The target is a bacterial type II toxin-antitoxin mRNA interferase toxin of the RelE/StbE family: MIYSVKFTHQAEEDIVRLDKPIAQHVSNKIDWLSQSIEYITPFPFGDKYKGKYKLRVGDWRVIYSFEHTTQIITVYAVRHRSEVYKI

The starting binder is a nanobody: QVQLVETGGGLVQAGGSLRLSCAASGNTSRIILMGWYRQAPGKQRELVAAIYFFGFKDYADSVQGRFTISRDNAKNAVYLQMNSLTPEDTAVYFCNAAEPSRSRPGEKDYYWGQGTQVTVSS

Predicted starting complex, target first:
């Protein structure tokens, strides 16, 4: 089952600032996620981002959540791995 | 100051296909999203398909697998291939473009085409 994807304003700004090849790679991985989310074990963040998960795209991380009942993935941010804080 | 020009609407038999085209002109550098909405008589305008400048596509459930959105970034154009049309697809189809609002943080400013009629007969 394919999930719908929604982007927050911050996620849109993050992706706009990426180099085009990186933005395309991020887009492709998000599309894969929307088709695969039922079959994978999402990787959770620590306590700071409780309820959110990360998707690795090279040196970048897509911060997202999902809801099975609505079948919606929400993308909150796209950050370089050096900017992702550990709690 | 974005202008949208739509083409490709018309009358088609059920099971047929149409291709809609939309070109954006003017101050297009801030456009992040283009797509198509439709409005049938007595109904609210609804999203059909949208595509981000970075290639991510979004479809309404009712058109998933039948419609394909694509874009040509060099031409600032988007296309909607509509296959397996049914009478329920009959509507005015509006091209749409969105940019981040300069005055309302977290919101978008939308630009709309004039609309093109798609009529699917049984």
């Amino acid at each position: 089952m394919i999930y719908s994807v929604k982007f927050t304003h911050q996620a849109e700004e993050d992706i706009v600032r990426l180099d085009k090849p990186i933005a395309q790679h991020v887009s492709n991985k998000i599309d894969w996620l929307s088709q695969s989310i039922e079959y994978i074990t999402p990787f959770p963040f620590g306590d700071k981002y409780k309820g959110k998960y990360k998707l690795r795209v090279g040196d970048w991380r897509v911060i997202y959540s999902f809801e099975h009942t609505t079948q919606i993935i929400t993308v909150y941010a796209v950050r370089h791995r050096s900017e992702v804080y550990k709690i | 100051q974005v202008q949208l020009v739509e083409t490709g609407g018309g009358l088609v038999q059920a099971g047929g296909s149409l291709r809609l085209s939309c070109a954006a002109s003017g101050n297009t550098s801030r456009i992040i999203l283009m797509g198509w909405y439709r409005q049938a008589p007595g109904k609210q305008r609804e999203l059909v398909a949208a595509i981000y400048f970075f290639g991510f596509k979004d479809y309404a459930d009712s058109v998933q697998g039948r419609f394909t959105i694509s874009r040509d970034n060099a031409k600032n154009a988007v296309y909607l291939q509509m296959n397996s049309l049914t009478p329920e697809d009959t509507a005015v189809y509006f091209c749409n473009a969105a940019e981040p609002s300069r005055s309302r943080p977290g919101e978008k400013d939308y630009y709309w085409g004039q609309g093109t009629q798609v009529t699917v007969s049984s």

The site combines the target's strand residues V5 and F7 with helical surface from H9 to V16 and from A23 to D31. The binder covers it mainly with four CDR2 aromatics: Y52, F53, F54 and F56. Numbering runs sequentially along each chain rather than by an antibody scheme. All structures and outcomes here are computed predictions, not measurements.

The first round tries I32V+K108E. The binder's I32, in CDR1, rests against the target's E12, and its K108, in CDR3, forms a salt bridge with that glutamate. Would this variant lose its grip? Yes, its predicted grip loosens sharply, and no reliable pose emerges. Charge repulsion is a plausible cause, though the smaller valine may contribute.

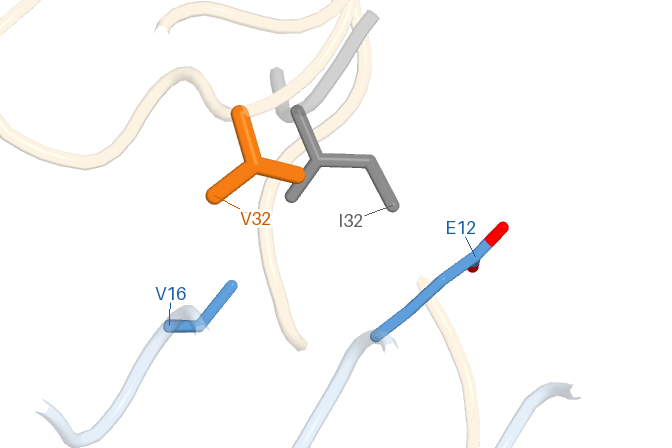
I32V near the target's E12 and V16, with the old side chain gray, the new one orange and target residues blue. Dashes in these pictures mark polar contacts in a single prediction; a bond that most other predictions lack is treated as absent in the text.

Can K108Y, which replaces only the lysine paired with the target's E12, be called beneficial? No, it is predicted to be detrimental, and the pose is uncertain. A neutral tyrosine cannot form a salt bridge, so E12 may need a positive partner.

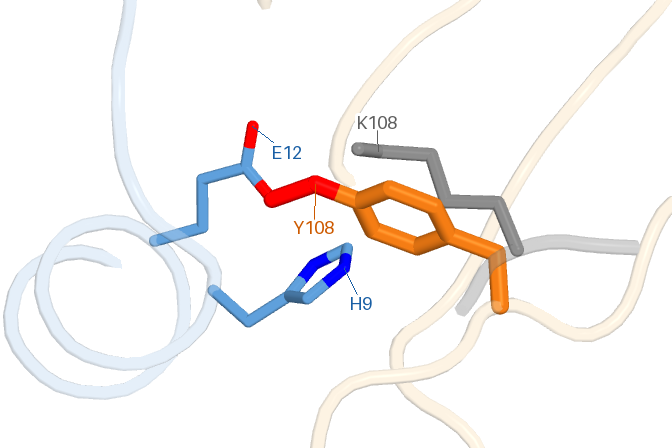
K108Y beside the target's H9 and E12.

The binder's Y52 touches the target's F7 and hydrogen-bonds to E12, while its F54 lies against the target's F7, I15, A23 and S27. Does Y52N+F54L make the binder less effective? Yes, far less effective in the prediction, with no dependable placement. Losing both rings probably hollows out the interface.

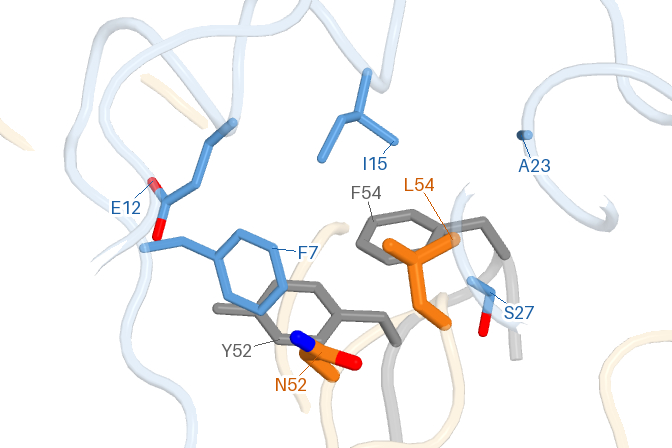
Y52N+F54L among the target's F7, E12, I15, A23 and S27.

D58I replaces a CDR2 aspartate that just grazes the target's V5. Is binding diminished? No, predicted binding is enhanced, and D58I joins the running best. The isoleucine makes no lasting contact, but the binder's F56 gains packing against the target's S27, so the benefit may be indirect.

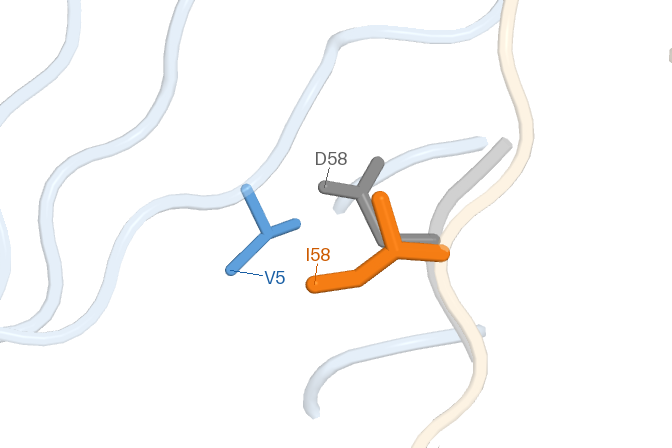
D58I near the target's V5.

A98R+P100L changes two CDR3 residues that have no consistent contact with the target. Is this variant a stronger binder? Yes, it is predicted to be stronger, and both edits are carried forward. R98 forms a salt bridge with the target's E12, while the binder's K108 loses its own. L100 settles against the target's H9, E12, E13 and V16, and the binder's I32 also reaches V16. Charge pairing and broader helix coverage could both help, but this round cannot separate them.

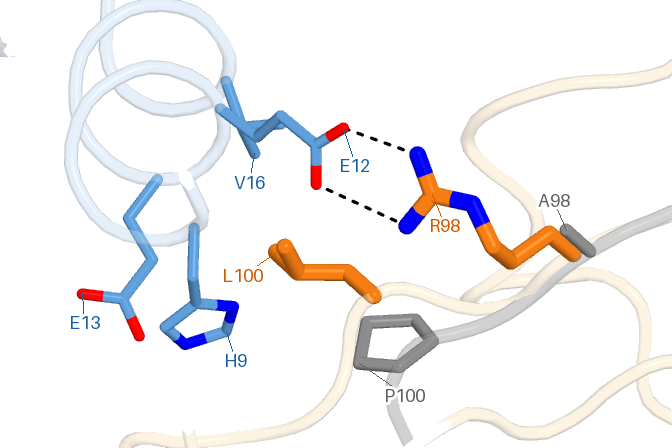
A98R+P100L with the target's H9, E12, E13 and V16.

R98N puts a short, neutral amide in place of the arginine paired with the target's E12. Would the binder lose grip? Yes, its modelled grip loosens. N98 makes no stable contact, and although the binder's K108 returns to E12, that apparently does not make up for the arginine.

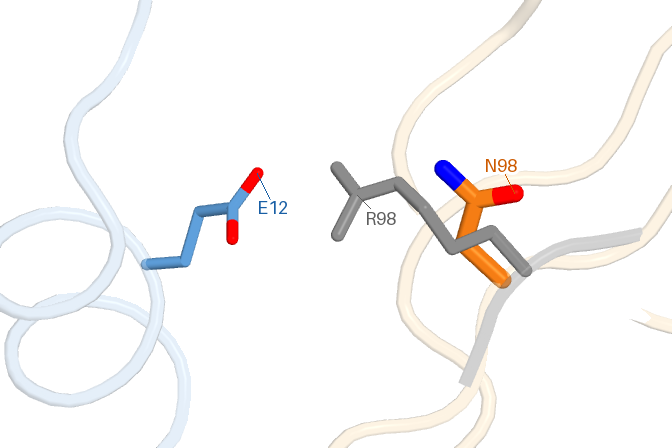
R98N near the target's E12.

The binder's F56 spans the target's V5, F7, S27, I30 and D31, with a backbone hydrogen bond to S27. Is F56I good for engagement? No, it is computed to be detrimental. Isoleucine keeps F7, S27 and I30 but loses V5, D31 and that bond, suggesting that the ring's reach matters here.

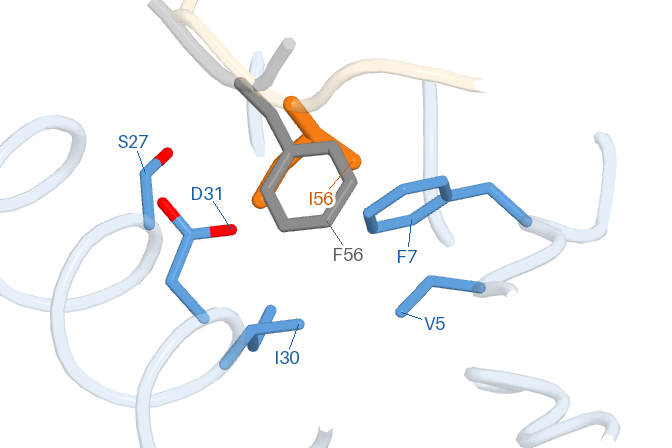
F56I among the target's V5, F7, S27, I30 and D31.

Does F54L, which removes a ring now resting on the target's F7 and I15, leave the binder less effective? Yes, predicted binding falls steeply. Leucine touches the target's I15, A23 and S27 but misses F7, and it gains a backbone hydrogen bond to S27 as the binder's F56 loses one. The missing aromatic contact with F7 is a likely cause.

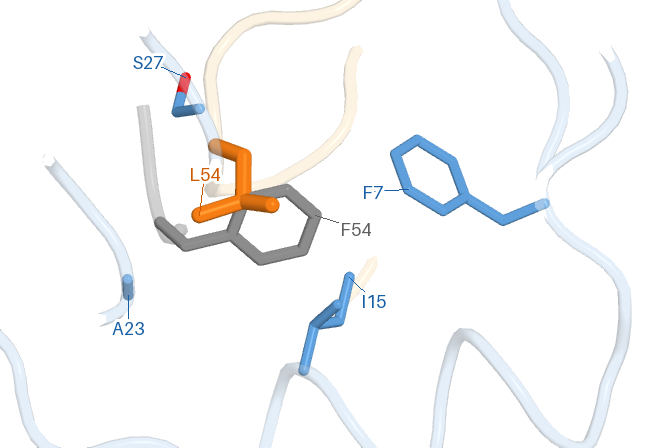
F54L with the target's F7, I15, A23 and S27.

F56N+R98H replaces both the ring stretching from the target's V5 to D31 and the arginine paired with its E12. Is binding diminished? Yes, greatly, in the model. N56 hydrogen-bonds to the target's S27 and D31 but packs only against F7, and H98 finds no regular partner. The new polar bonds seem a poor exchange for the lost packing and E12 salt bridge.

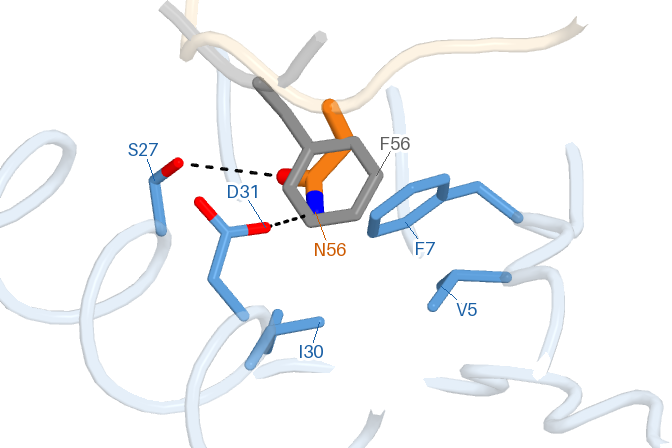
F56N among the target's V5, F7, S27, I30 and D31.

R104S shortens a CDR3 residue that only brushes the target's H9. Is the result a stronger binder? No, it is expected to bind about as well, and the edit is not kept. Serine has no persistent contact, so this position seems peripheral.

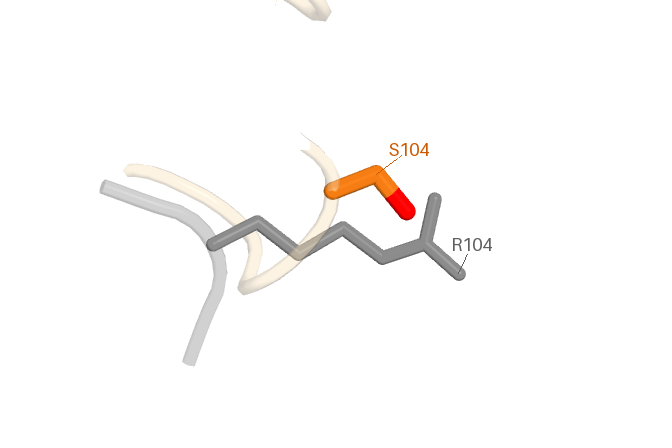
R104S, with no target residue close enough to draw.

Y52F removes just the hydroxyl from the tyrosine that touches the target's F7 and hydrogen-bonds to E12. Would the grip loosen? Yes, the predicted loss is large. The ring keeps F7 but loses E12, and the pose shifts. The hydroxyl probably helps hold the binder in register.

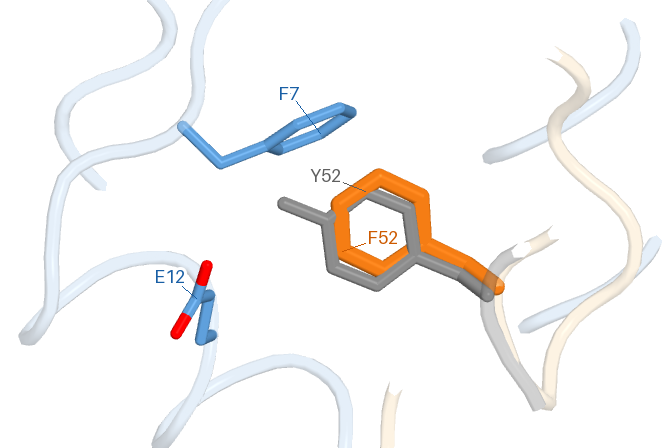
Y52F beside the target's F7 and E12.

In the binder's CDR3, S101 skims the target's H9 and E13, while S103 has no settled contact. Can S101G+S103Y be counted as beneficial? No, it is predicted to be inconsequential, and the running best stands. Glycine still skims H9, tyrosine finds no partner, and the binder's L100 loses H9 at little apparent cost.

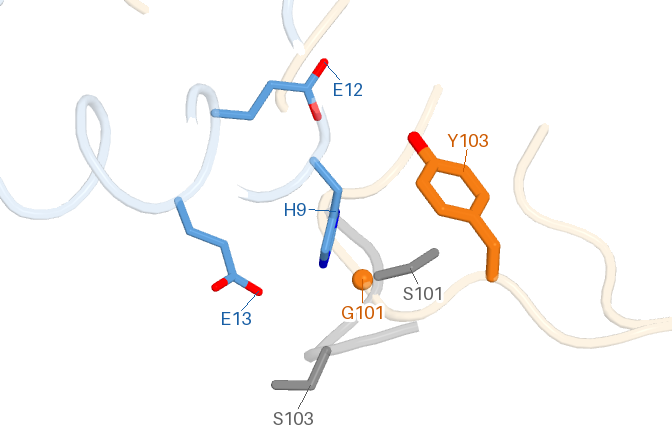
S101G+S103Y with the target's H9, E12 and E13.

Y52T+F54M replaces the rings that together contact the target's F7, E12 and I15. Does it render the binder less effective? Yes, far less by prediction, and no trustworthy pose remains. Threonine is probably too short to reach E12, and flexible methionine lacks a flat face for F7.

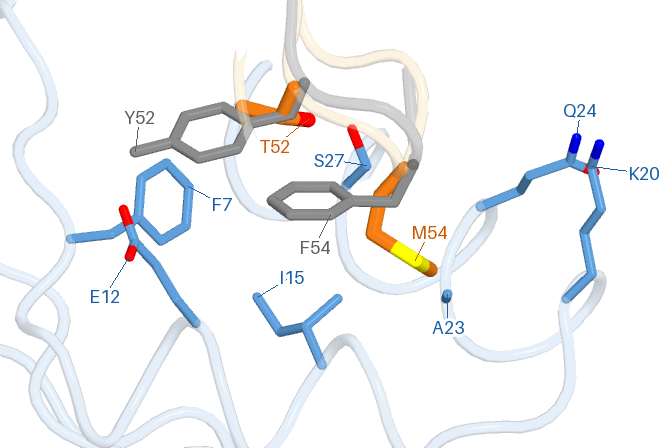
Y52T+F54M laid onto the earlier pose, near target residues including F7, E12 and I15.

F54W+R98H enlarges the ring lying on the target's F7 and I15 and replaces the arginine paired with its E12. Is binding diminished? Yes, modelled binding is diminished. W54 keeps F7 and I15 and adds E12, while H98 makes no lasting contact. The binder's K108 takes over the salt bridge, and its L100 loses the target's H9 and E13. The missing arginine could account for the decline, so the effect of tryptophan itself is unclear.

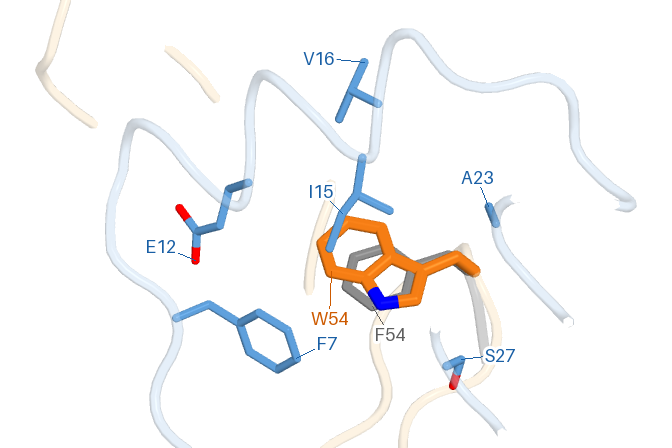
F54W among target residues including F7, E12 and I15.

Y52L+G55D changes the tyrosine bonded to the target's E12 and a CDR2 glycine lightly touching its S27. Is this variant a stronger binder? No, it is predicted to be far weaker, with the pose unresolved. Leucine cannot supply the hydrogen bond, and aspartate may crowd the loop, but their shares are unknown.

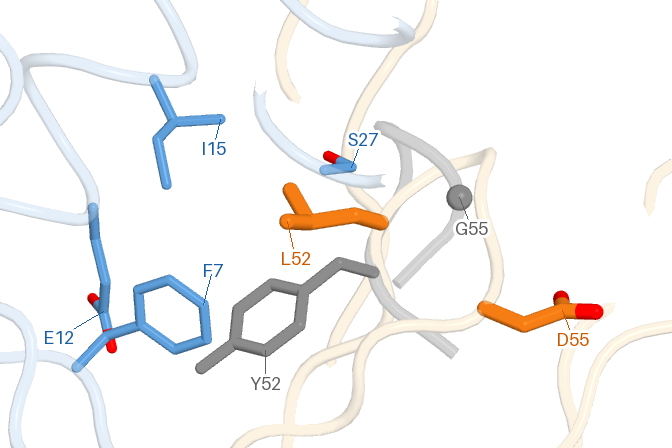
Y52L+G55D with the target's F7, E12, I15 and S27.

G55H adds a side chain to that same glycine beside the target's S27. Would the binder lose grip? Yes, its computed grip loosens greatly. Histidine hydrogen-bonds to the target's Q24 and N28 and lies against S27, N28 and D31, but the pose shifts and the binder's F54 comes away from the target's F7 and I15. There seems to be little room for a side chain here, so the new contacts probably come at the expense of more valuable ones.

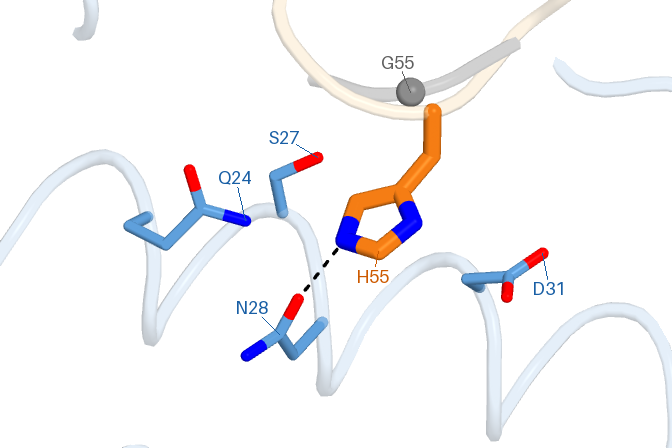
G55H near the target's Q24, S27, N28 and D31, with the old binder laid onto the new pose.

R98A+S103R removes the arginine paired with the target's E12 and puts another at a CDR3 position with no regular contact. Can this be regarded as beneficial? No, it is detrimental in the prediction. Neither A98 nor R103 holds on to the target, and the binder's I32 loses the target's V16. A positive charge apparently has to be placed where it can reach its partner.

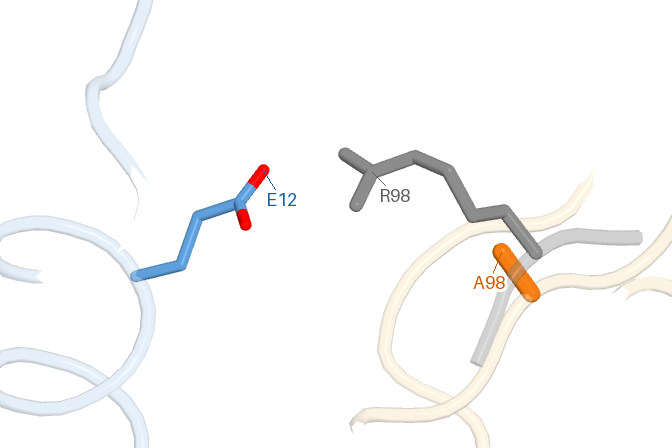
R98A near the target's E12.

S103P puts a rigid proline in place of that serine, which has no fixed partner on the target. Does it make the binder less effective? No, it is expected to be about equally effective, and the running best is unchanged. Proline also stays clear of the target, and the binder's F56 loses its packing against the target's S27 at little apparent cost. This part of the loop seems tolerant.

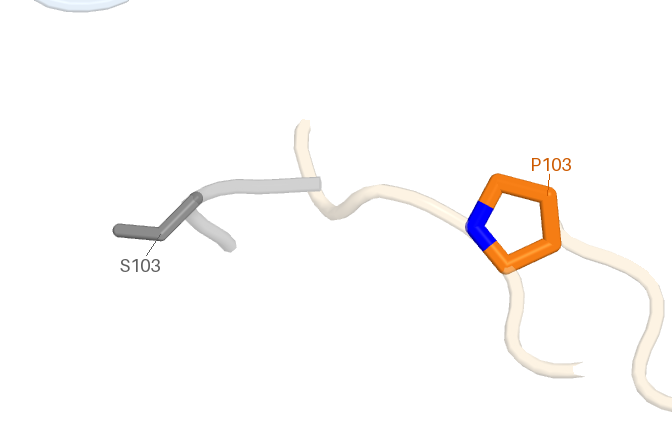
S103P, with the old binder laid onto the new pose and no target residue close enough to draw.

R98F trades the arginine paired with the target's E12 for a bulky, uncharged ring. Is binding diminished? Yes, predicted binding drops sharply. Phenylalanine only grazes E12. The binder's K108 regains its salt bridge there and its G106 makes a backbone hydrogen bond to the target's H9, but these do not compensate. Bulk appears to be no substitute for charge, and a nonpolar ring may be an especially poor neighbor for a glutamate.

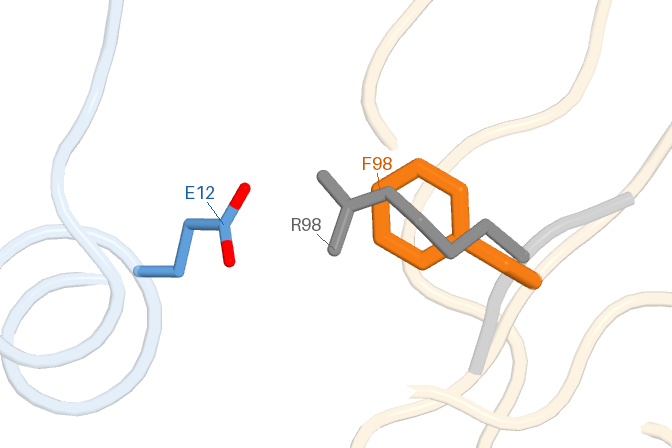
R98F beside the target's E12.

The best design overall is D58I+A98R+P100L. It is predicted to bind far better than the starting nanobody, though confidence in its modelled interface is only moderate. Its sequence is: QVQLVETGGGLVQAGGSLRLSCAASGNTSRIILMGWYRQAPGKQRELVAAIYFFGFKIYADSVQGRFTISRDNAKNAVYLQMNSLTPEDTAVYFCNARELSRSRPGEKDYYWGQGTQVTVSS

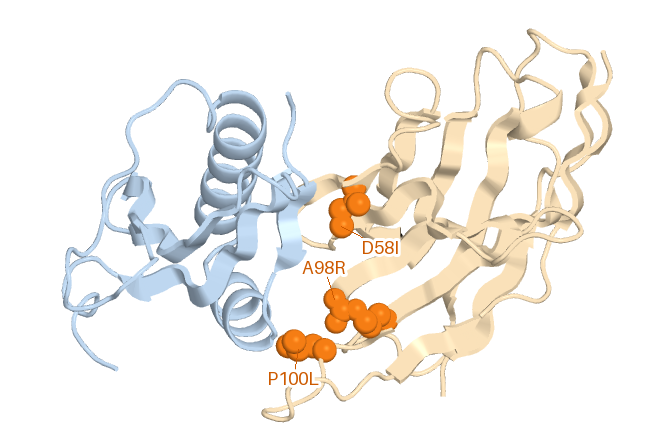
The whole final complex, with the target pale blue, the binder pale orange and the side chains that differ from the start as orange spheres.

For this target, the predictions favor an aromatic CDR2 gathered around the target's F7. The binder's position 52 wants tyrosine, with its hydroxyl bonded to the target's E12. Position 54 wants a ring, best supported as phenylalanine, against the target's F7 and I15, and position 56 wants a phenylalanine reaching from the target's strand to its helix at S27, I30 and D31. Glycine is favored between them at 55, and isoleucine fares better than aspartate at 58, although it makes no lasting contact.

In CDR3, the predictions favor arginine at 98 to pair with the target's E12. Leucine at 100 covers the helix from the target's H9 to V16, though its own contribution is never isolated, and positions 101, 103 and 104 tolerate the edits tried. The changes to avoid are trading the CDR2 rings for smaller or polar side chains, removing the hydroxyl at 52, adding a side chain at 55, and leaving the target's E12 without a well-placed positive partner.